The binder covered a mostly helical surface of ribosomal RNA small subunit methyltransferase G from Thermoanaerobacteraceae. Two helical stretches and an adjoining loop formed this site, where aromatic and aliphatic side chains lay among charged and polar ones. The binder, a 74-residue miniprotein, faced it with its second and third helices.

Target sequence: MKQKSIEMLVQGASSLGITLEMFHVEHFQKFYSLLLEWNQKMNLTAITEEEEVVIKHFLDSLSVIKSGKIKGGEKVIDIGTGAGFPGIPLKIVFPEIGLTLLEASKKKVNFLNFLSQVLLFEGIEVIHGRAEELGKVERFREKFDIATARAVAPLNILLEYAVPFVRVGGHFIAMKGRDIEEVYQCKNALEELKCEIEDVIEVRLPFSDILHHLIVVKKVDVLPSKYPRREKAIRTKPL

Starting binder sequence: SAPAEVAQFEREVRQVERELAGEGVLSPLLREILDFLIRGVARYLAGRSAETRERLLAYLRRLLKMLAEHARAQ

Computed backbone of the complex, before any changes:
């Protein structure tokens, strides 16, 4: 990474309340290099310009820390992690979290496994699978302190994919864009999925005019066994 | 001892690096990864018991083997 991009990463993280040490920067540099190398053969990301990767991937991922839910040592699942966002940046900064990366694409899973080994991560697991299938599996269901998702989907759909993984008293953190009007239209999904919106946190990404939101959702009771529904029901008849 | 273990691991990495270079499969990115492992091993072992360092070194050696196999398969 160019010196300017490293400075943007360090300064941008600082503006989010995160002090990056040199070994954190080295991990981000290796992540960036591997991301670009593998992206040549796979469409891991559409964003390949160095400063855009820093802003729209690394700093965007780190903004999750503003939720106040990650202290170190939490069991975290990143649902539909893709090329590892927000999960891998969070693991770099909080090496003590237990991280599970859930991804349906085998090619992306192969990348994530290679990356995790090269970065010498401990306490990480990469799972090839679908959220609506794994959310029924005992070893994953309601076992996580925190679920994260960064996806272009309505909040009610994300809730049904993510909440089944969250323990009672735990949290789902949805990374959303500028428009959050849908938040006020999710009452049925929240009731059916036994959760509440605890906070809506506005985040301006450093070095940009990009305004994002963290929707902090608390799991308040045991999830009915009928959820998550099959993919078709979730997609065509969202709660 | 941890310093001796670090020095031995570095020699092992440099040996693999020479072998892959001689085979024409040492990419610039792989060289960067190998250098990263050398710089990181002291930190990776720091503060660990002898038993834990032995386990971590075994992992590092398996990782080094995996990287070499990956390079040769490309």
């Amino acid at each position: 990474m160019k010196q300017k991009s490293i400075e943007m990463l360090v300064q941008g993280a600082s503006s989010l309340g995160i002090t990056l040490e040199m070994f954190h920067v080295e991990h981000f540099q290796k992540f960036y290099s591997l991301l670009l190398e593998w992206n040549q053969k796979m469409n891991l990301t559409a964003i390949t310009e160095e400063e855009e990767v820093v802003i729209k991937h690394f700093l965007d991922s780190l903004s999750v820390i503003k939720s106040g839910k990650i202290k170190g040592g939490e069991k975290v699942i990143d649902i539909g992690t893709g090329a590892g966002f927000p999960g891998i940046p969070l693991k770099i900064v909080f090496p003590e979290i237990g991280l599970t990366l859930l991804e349906a694409s085998k090619k992306k899973v192969n990348f994530l496994n290679f990356l995790s080994q090269v970065l010498l991560f401990e306490g990480i697991e990469v799972i090839h699978g679908r959220a609506e299938e794994l959310g029924k599996v005992e070893r994953f269901r309601e076992k996580f302190d925190i679920a994260t998702a960064r996806a272009v989907a309505p909040l009610n759909i994300l809730l049904e994919y993510a909440v089944p993984f969250v323990r009672v008293g735990g949290h789902f953190i949805a990374m959303k864009g500028r428009d959050i009007e849908e938040v006020y239209q999710c009452k049925n999904a929240l009731e059916e999925l036994k959760c509440e919106i605890e906070d809506v946190i506005e985040v301006r990404l450093p070095f940009s005019d990009i305004l994002h939101h963290l929707i902090v959702v608390k799991k308040v009771d045991v999830l009915p066994s009928k959820y998550p529904r099959r993919e078709k029901a979730i997609r065509t008849k969202p709660l | 001892s941890a310093p001796a273990e670090v020095a031995q691991f570095e020699r092992e990495v440099r040996q693999v690096e020479r072998e892959l270079a001689g085979e024409g499969v040492l990419s610039p990115l792989l060289r960067e990864i190998l250098d990263f492992l050398i710089r990181g091993v002291a930190r990776y072992l720091a503060g660990r018991s002898a038993e834990t360092r032995e386990r971590l070194l075994a992992y590092l050696r398996r990782l080094l083997k995996m990287l070499a196999e990956h390079a040769r398969a490309q």

All structures and outcomes were computed rather than measured, each effect coming from a comparison of predicted interfaces. Every variant was made from, and judged against, the best design so far, here called the working design.

## Variant 1: Q8E and H70R

Together, Q8E and H70R were predicted to impair binding. Binder Gln8, in helix 1, had no consistent target contact, whereas His70, in helix 3, rested against target Phe114. The variant could not be placed reliably on the target, so its contacts offered no explanation.

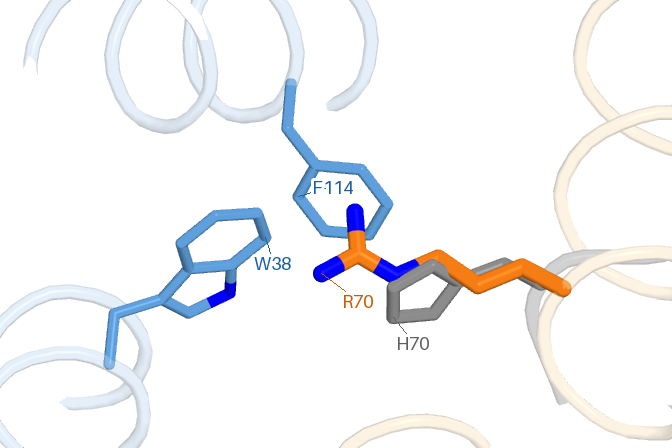
H70R, overlaid on the earlier design's pose, with the old side chain in gray, the new one in orange and target Trp38 and Phe114 in blue. In every panel, a dashed line is a polar contact in that particular model; the text counts only contacts that most of the models share.

## Variant 2: L29N and Y44N

Predicted affinity was lower with L29N and Y44N. In binder helix 2, Leu29 had lain against target Glu37 and Tyr44 against target Leu120. Small, polar asparagines probably offered less packing surface, although the model gave no dependable pose to confirm this.

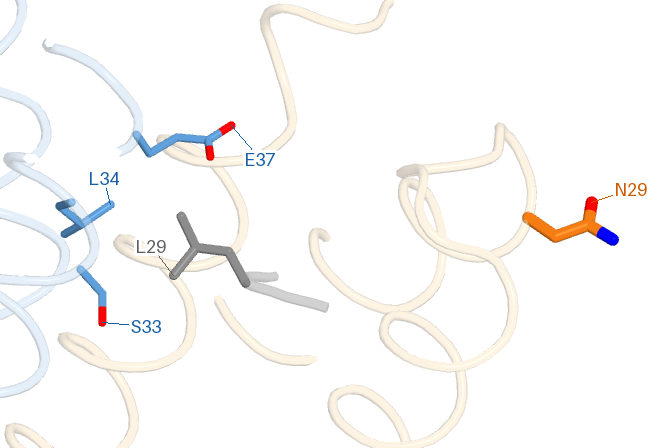
L29N, overlaid on the earlier design's pose, beside target Ser33, Leu34 and Glu37.

## Variant 3: E32K and L37F

The helix 2 substitutions E32K and L37F were expected to hurt binding. Binder Glu32 had grazed target Lys30 and Ser33, and binder Leu37 had met target Leu120. Charge repulsion and crowding by the new ring were both plausible, but the variant's placement was too uncertain to support either.

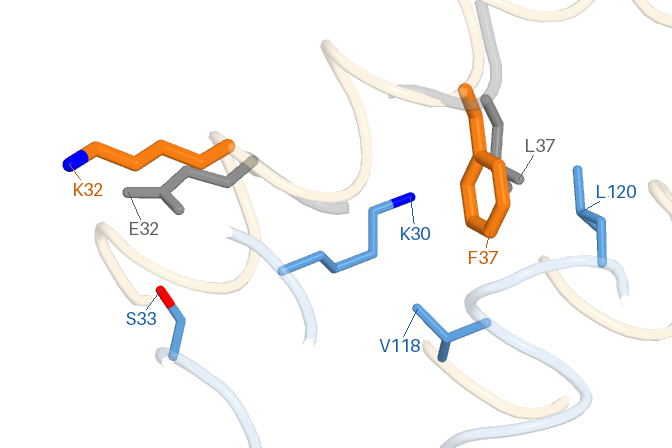
L37F and E32K with target Lys30, Ser33, Val118 and Leu120.

## Variant 4: L56R and L63T

With L56R and L63T in helix 3, predicted affinity was far higher. Binder Leu56 had scarcely reached target Glu122, whereas the longer, positive arginine formed a salt bridge with it. Binder Thr63 kept the leucine's contact with target Gln117 and added target Leu120.

Nearby, binder Arg55 replaced Arg48 as another partner of target Glu122, and binder Tyr59 gained packing against target Leu120. Charge pairing at the loop probably contributed, though neither substitution was tested alone. Both entered the working design.

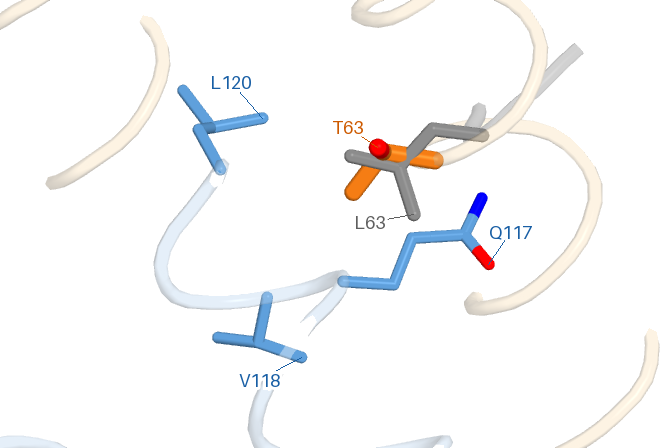
L63T with target Gln117, Val118 and Leu120.

## Variant 5: T63S and M66S

T63S with M66S was predicted to impair binding severely. In helix 3, binder Thr63 had packed against target Gln117 and Leu120, and binder Met66 against target Phe114 and Gln117. Both serines hydrogen-bonded to that glutamine, but neither reached the hydrophobic partner. The polar bonds apparently did not repay the lost nonpolar contact.

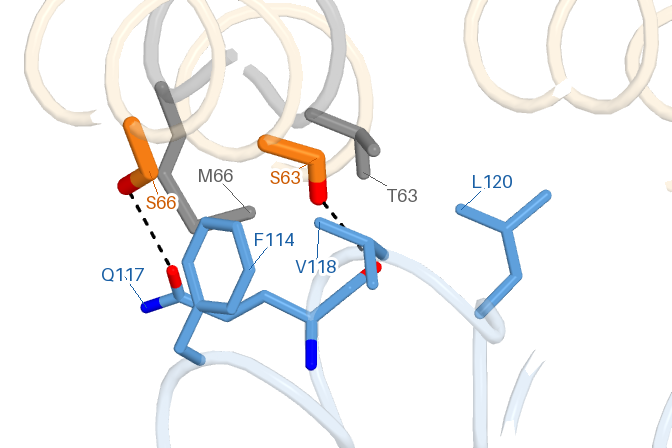
T63S and M66S with target Phe114, Gln117, Val118 and Leu120.

## Variant 6: Y59Q

Y59Q left predicted affinity about the same and was not retained. Binder Tyr59, in helix 3, had spread over target Gln117 and the loop from Leu120 to Glu122, hydrogen-bonding to the Phe121 backbone. Glutamine preserved that bond and the Leu120 packing, which suggested that the ring's wider coverage was dispensable.

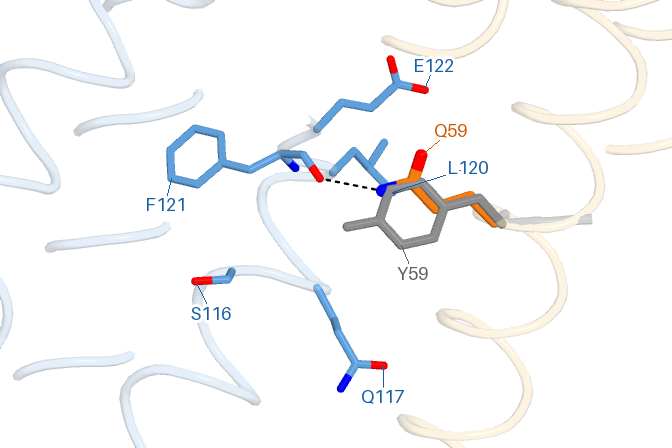
Y59Q with target Gln117, Leu120, Phe121 and Glu122.

## Variant 7: G40T

G40T was expected to make little difference to binding. Binder Gly40, in helix 2, had no stable contact, while threonine supplied a side chain that reached target Leu120. This extra contact brought no evident benefit, and the working design kept glycine.

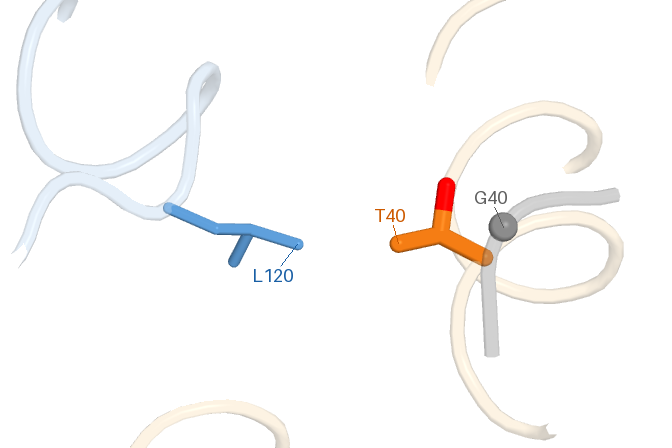
G40T beside target Leu120.

## Variant 8: Y44K and H70R

Combining Y44K with H70R lowered predicted affinity. Binder Lys44 retained the tyrosine's contact with target Leu120 and added a hydrogen bond to its backbone. Binder Arg70, like the histidine, lay against target Trp38 and Phe114. These contacts did not explain the decline, although others were lost elsewhere, including the hydrogen bond from binder Gln74 to target Lys41.

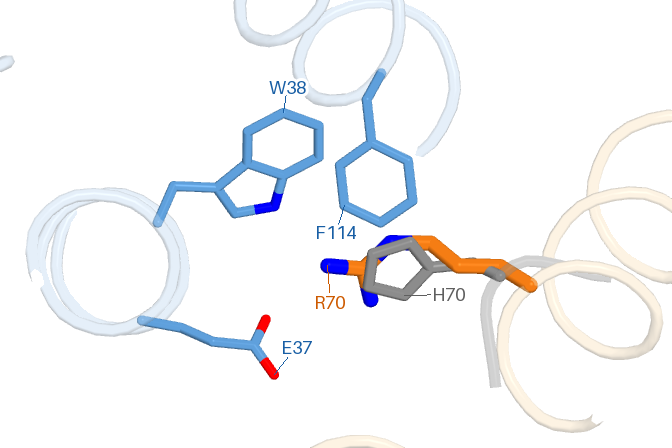
H70R with target Glu37, Trp38 and Phe114.

## Variant 9: Y44N and Y59T

The pair Y44N and Y59T was expected to hurt binding. Unlike the tyrosine, binder Asn44 only brushed target Leu120, and binder Thr59 lost all steady contact, including the bond to the target Phe121 backbone. Both side chains seemed too short to engage the loop, though their effects could not be separated.

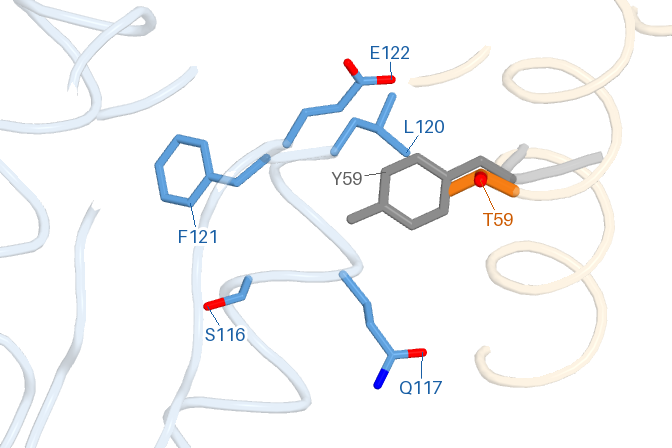
Y59T with target Gln117, Leu120, Phe121 and Glu122.

## Variant 10: M66N

Predicted affinity was far lower with M66N alone. Binder Asn66 hydrogen-bonded to target Gln117 but gave up the methionine's packing against that residue and target Phe114. As with serine in variant 5, a short polar group appeared to be a poor substitute for a flexible, nonpolar chain beside an aromatic ring.

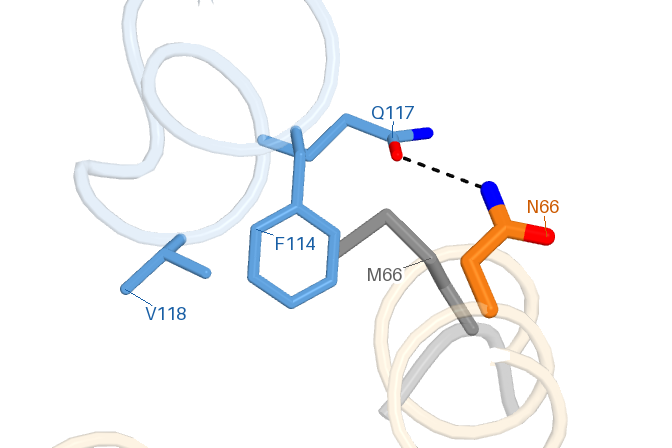
M66N with target Phe114, Gln117 and Val118.

## Variant 11: R55Q and Q74M

R55Q and Q74M were jointly predicted to impair binding. In binder helix 3, neutral Gln55 lost the arginine's salt bridge to target Glu122. At the binder's C terminus, Met74 exchanged a hydrogen bond to target Lys41 for packing against target Glu37. Either lost polar interaction could have been responsible.

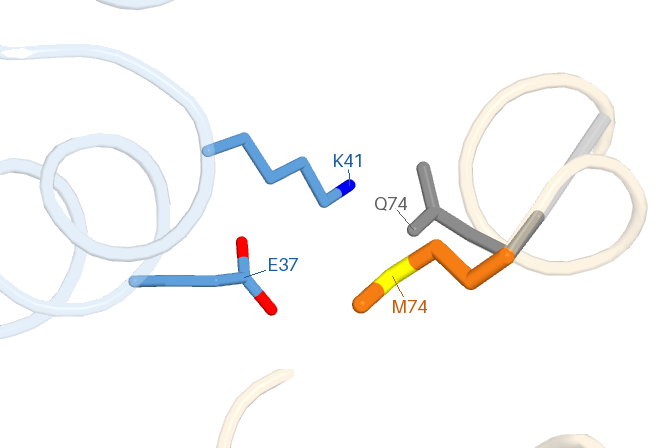
Q74M with target Glu37 and Lys41.

## Variant 12: L60A

L60A was predicted to improve binding and was carried forward. Binder Leu60, in helix 3, had pressed against target Leu120, which alanine hardly touched. Meanwhile, binder Phe36 gained contact with target Val118, and binder Tyr44 reached target Glu122 and hydrogen-bonded to the Leu120 backbone. Removing bulk may have let neighboring side chains settle more favorably against the target.

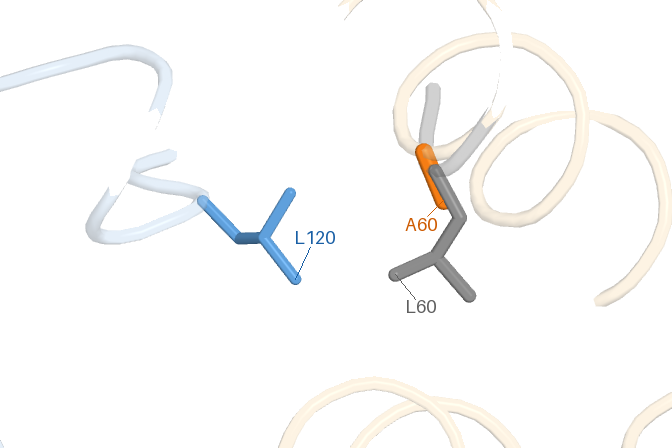
L60A beside target Leu120.

## Variant 13: L67R

L67R was expected to hurt binding greatly. Binder Leu67, in helix 3, had sat against target Phe114, and with arginine there the model found no trustworthy arrangement of the complex. The cost of placing a charge in a hydrophobic contact was a likely cause.

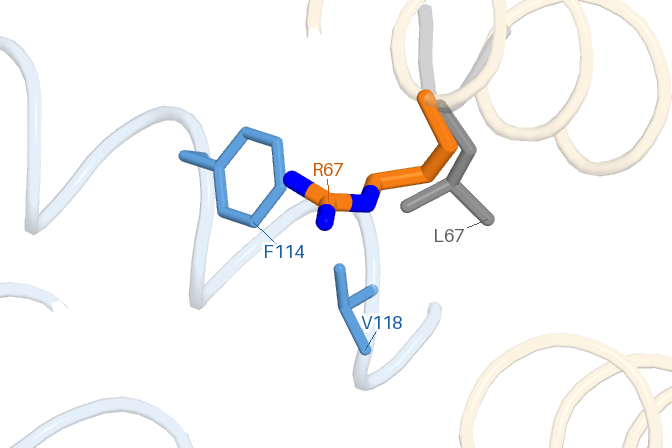
L67R, overlaid on the earlier design's pose, with target Phe114 and Val118.

## Variant 14: F36V

Predicted affinity fell sharply with F36V. From helix 2, binder Phe36 had spanned target Glu26, His27, Lys30, Val118 and Leu119, whereas valine reached only Lys30. Hydrophobic character alone seemed insufficient here, probably because bridging the two helical stretches took the reach of the ring.

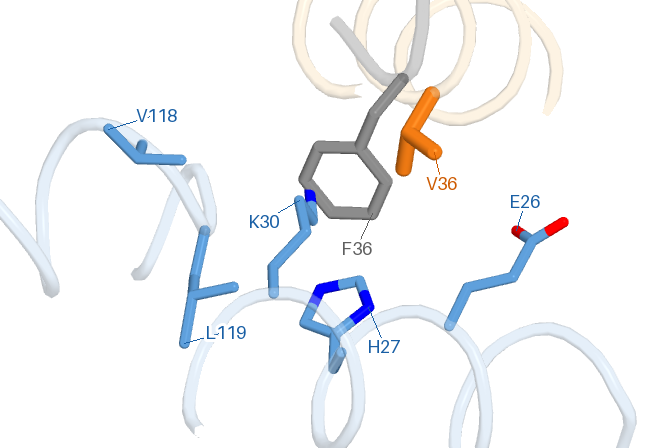
F36V with target Glu26, His27, Lys30, Val118 and Leu119.

## Variant 15: Y59Q and H70R

Y59Q with H70R produced no clear change in predicted affinity, so the working design stood. Binder Gln59 packed less widely than tyrosine but hydrogen-bonded to the backbone of target Leu120 as well as Phe121. Binder Arg70 preserved the histidine's contacts with target Trp38 and Phe114. Its tolerance here cautioned against blaming H70R alone for variants 1 and 8.

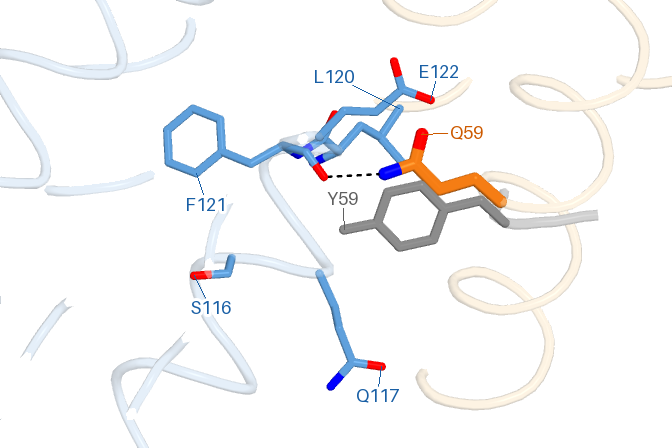
Y59Q with target Gln117, Leu120, Phe121 and Glu122.

## Variant 16: G40T and Y59Q

Made together, G40T and Y59Q were expected to help binding, and both joined the working design. Where glycine had only skimmed target Leu120, binder Thr40 packed against both that residue and target Phe23. Binder Gln59 kept the tyrosine's contact with target Leu120 and its bond to the Phe121 backbone. The target Leu120 backbone also gained a hydrogen bond from binder Arg56 while losing one from binder Tyr44.

Each substitution had been neutral alone, before L60A was adopted. The gain may therefore have depended on their pairing, on binder Ala60, or on both.

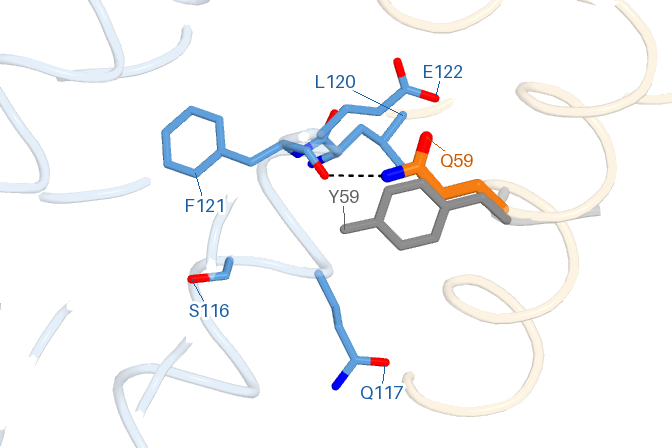
Y59Q with target Gln117, Leu120, Phe121 and Glu122.

## Variant 17: F36N and R56L

F36N and R56L gave a far lower predicted affinity. Binder Asn36 hydrogen-bonded to target Glu26 and Lys30 but lost the ring's contacts with target His27 and Leu119. Binder Leu56 still touched target Glu122, without the arginine's salt bridge or backbone hydrogen bond. Both losses probably mattered, in line with variants 4 and 14, but their shares were unresolved.

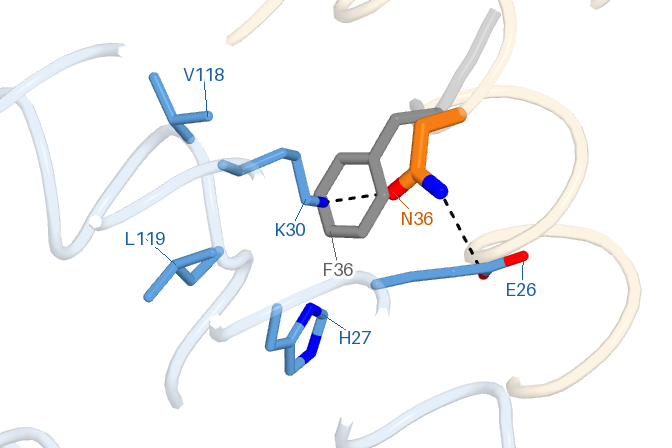
F36N with target Glu26, His27, Lys30, Val118 and Leu119.

## Variant 18: L29F and Y44W

L29F with Y44W was predicted to impair binding. Binder Phe29 added target Leu34 to the leucine's contacts with Ser33 and Glu37. Binder Trp44 lay against target Leu120 and Glu122, whereas tyrosine had met target Phe23. The larger rings may have displaced their neighbors, since binder Ile33 lost target Leu34 and binder Arg56 lost its bond to the target Leu120 backbone.

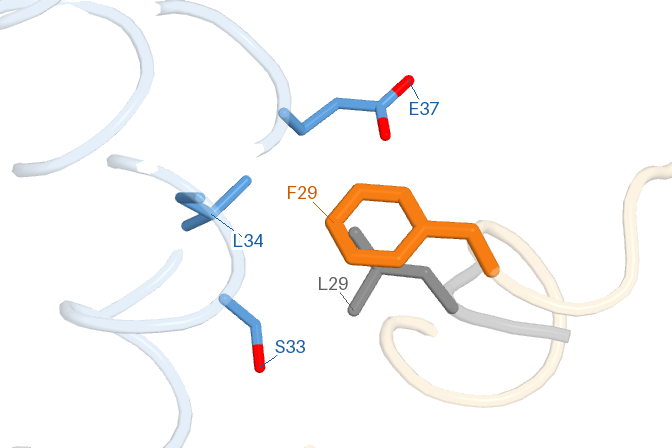
L29F with target Ser33, Leu34 and Glu37.

## The best design and the target's preferences

Variant 16 was the best design overall, carrying G40T, L56R, Y59Q, L60A and L63T. Its predicted affinity was far higher than that of the starting binder, and its interface was modelled with confidence.

Final binder sequence: SAPAEVAQFEREVRQVERELAGEGVLSPLLREILDFLIRTVARYLAGRSAETRERRLAQARRTLKMLAEHARAQ

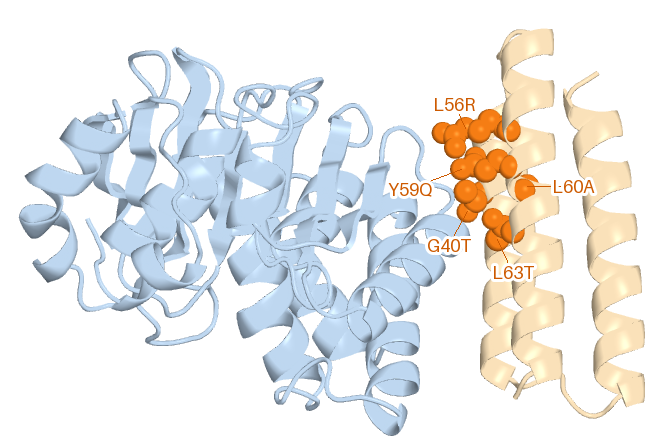
The whole final complex, with the target in pale blue, the binder in pale orange and the side chains that differ from the start as orange spheres.

The predictions favored a binder anchored by hydrophobic packing: a broad aromatic ring at position 36 between the target's helical stretches, and nonpolar Met66 and Leu67 against target Phe114. At the target loop, they favored arginines at binder positions 55 and 56 to pair with target Glu122, and a side chain at 59 long enough to hydrogen-bond to the target Phe121 backbone. Around target Leu120, the preferred combination was compact, with binder Thr40, Ala60 and Thr63 accompanying Gln59.

The predictions argued most clearly against shrinking binder position 36, placing a short polar residue at 66, or introducing arginine at 67. Paired substitutions gave less direct evidence for keeping binder Leu29, Leu37, Tyr44 and Gln74. Overall, the modelled site favored hydrogen bonds and salt bridges that supplemented its hydrophobic anchors, and disfavored hydrogen bonds gained at their expense.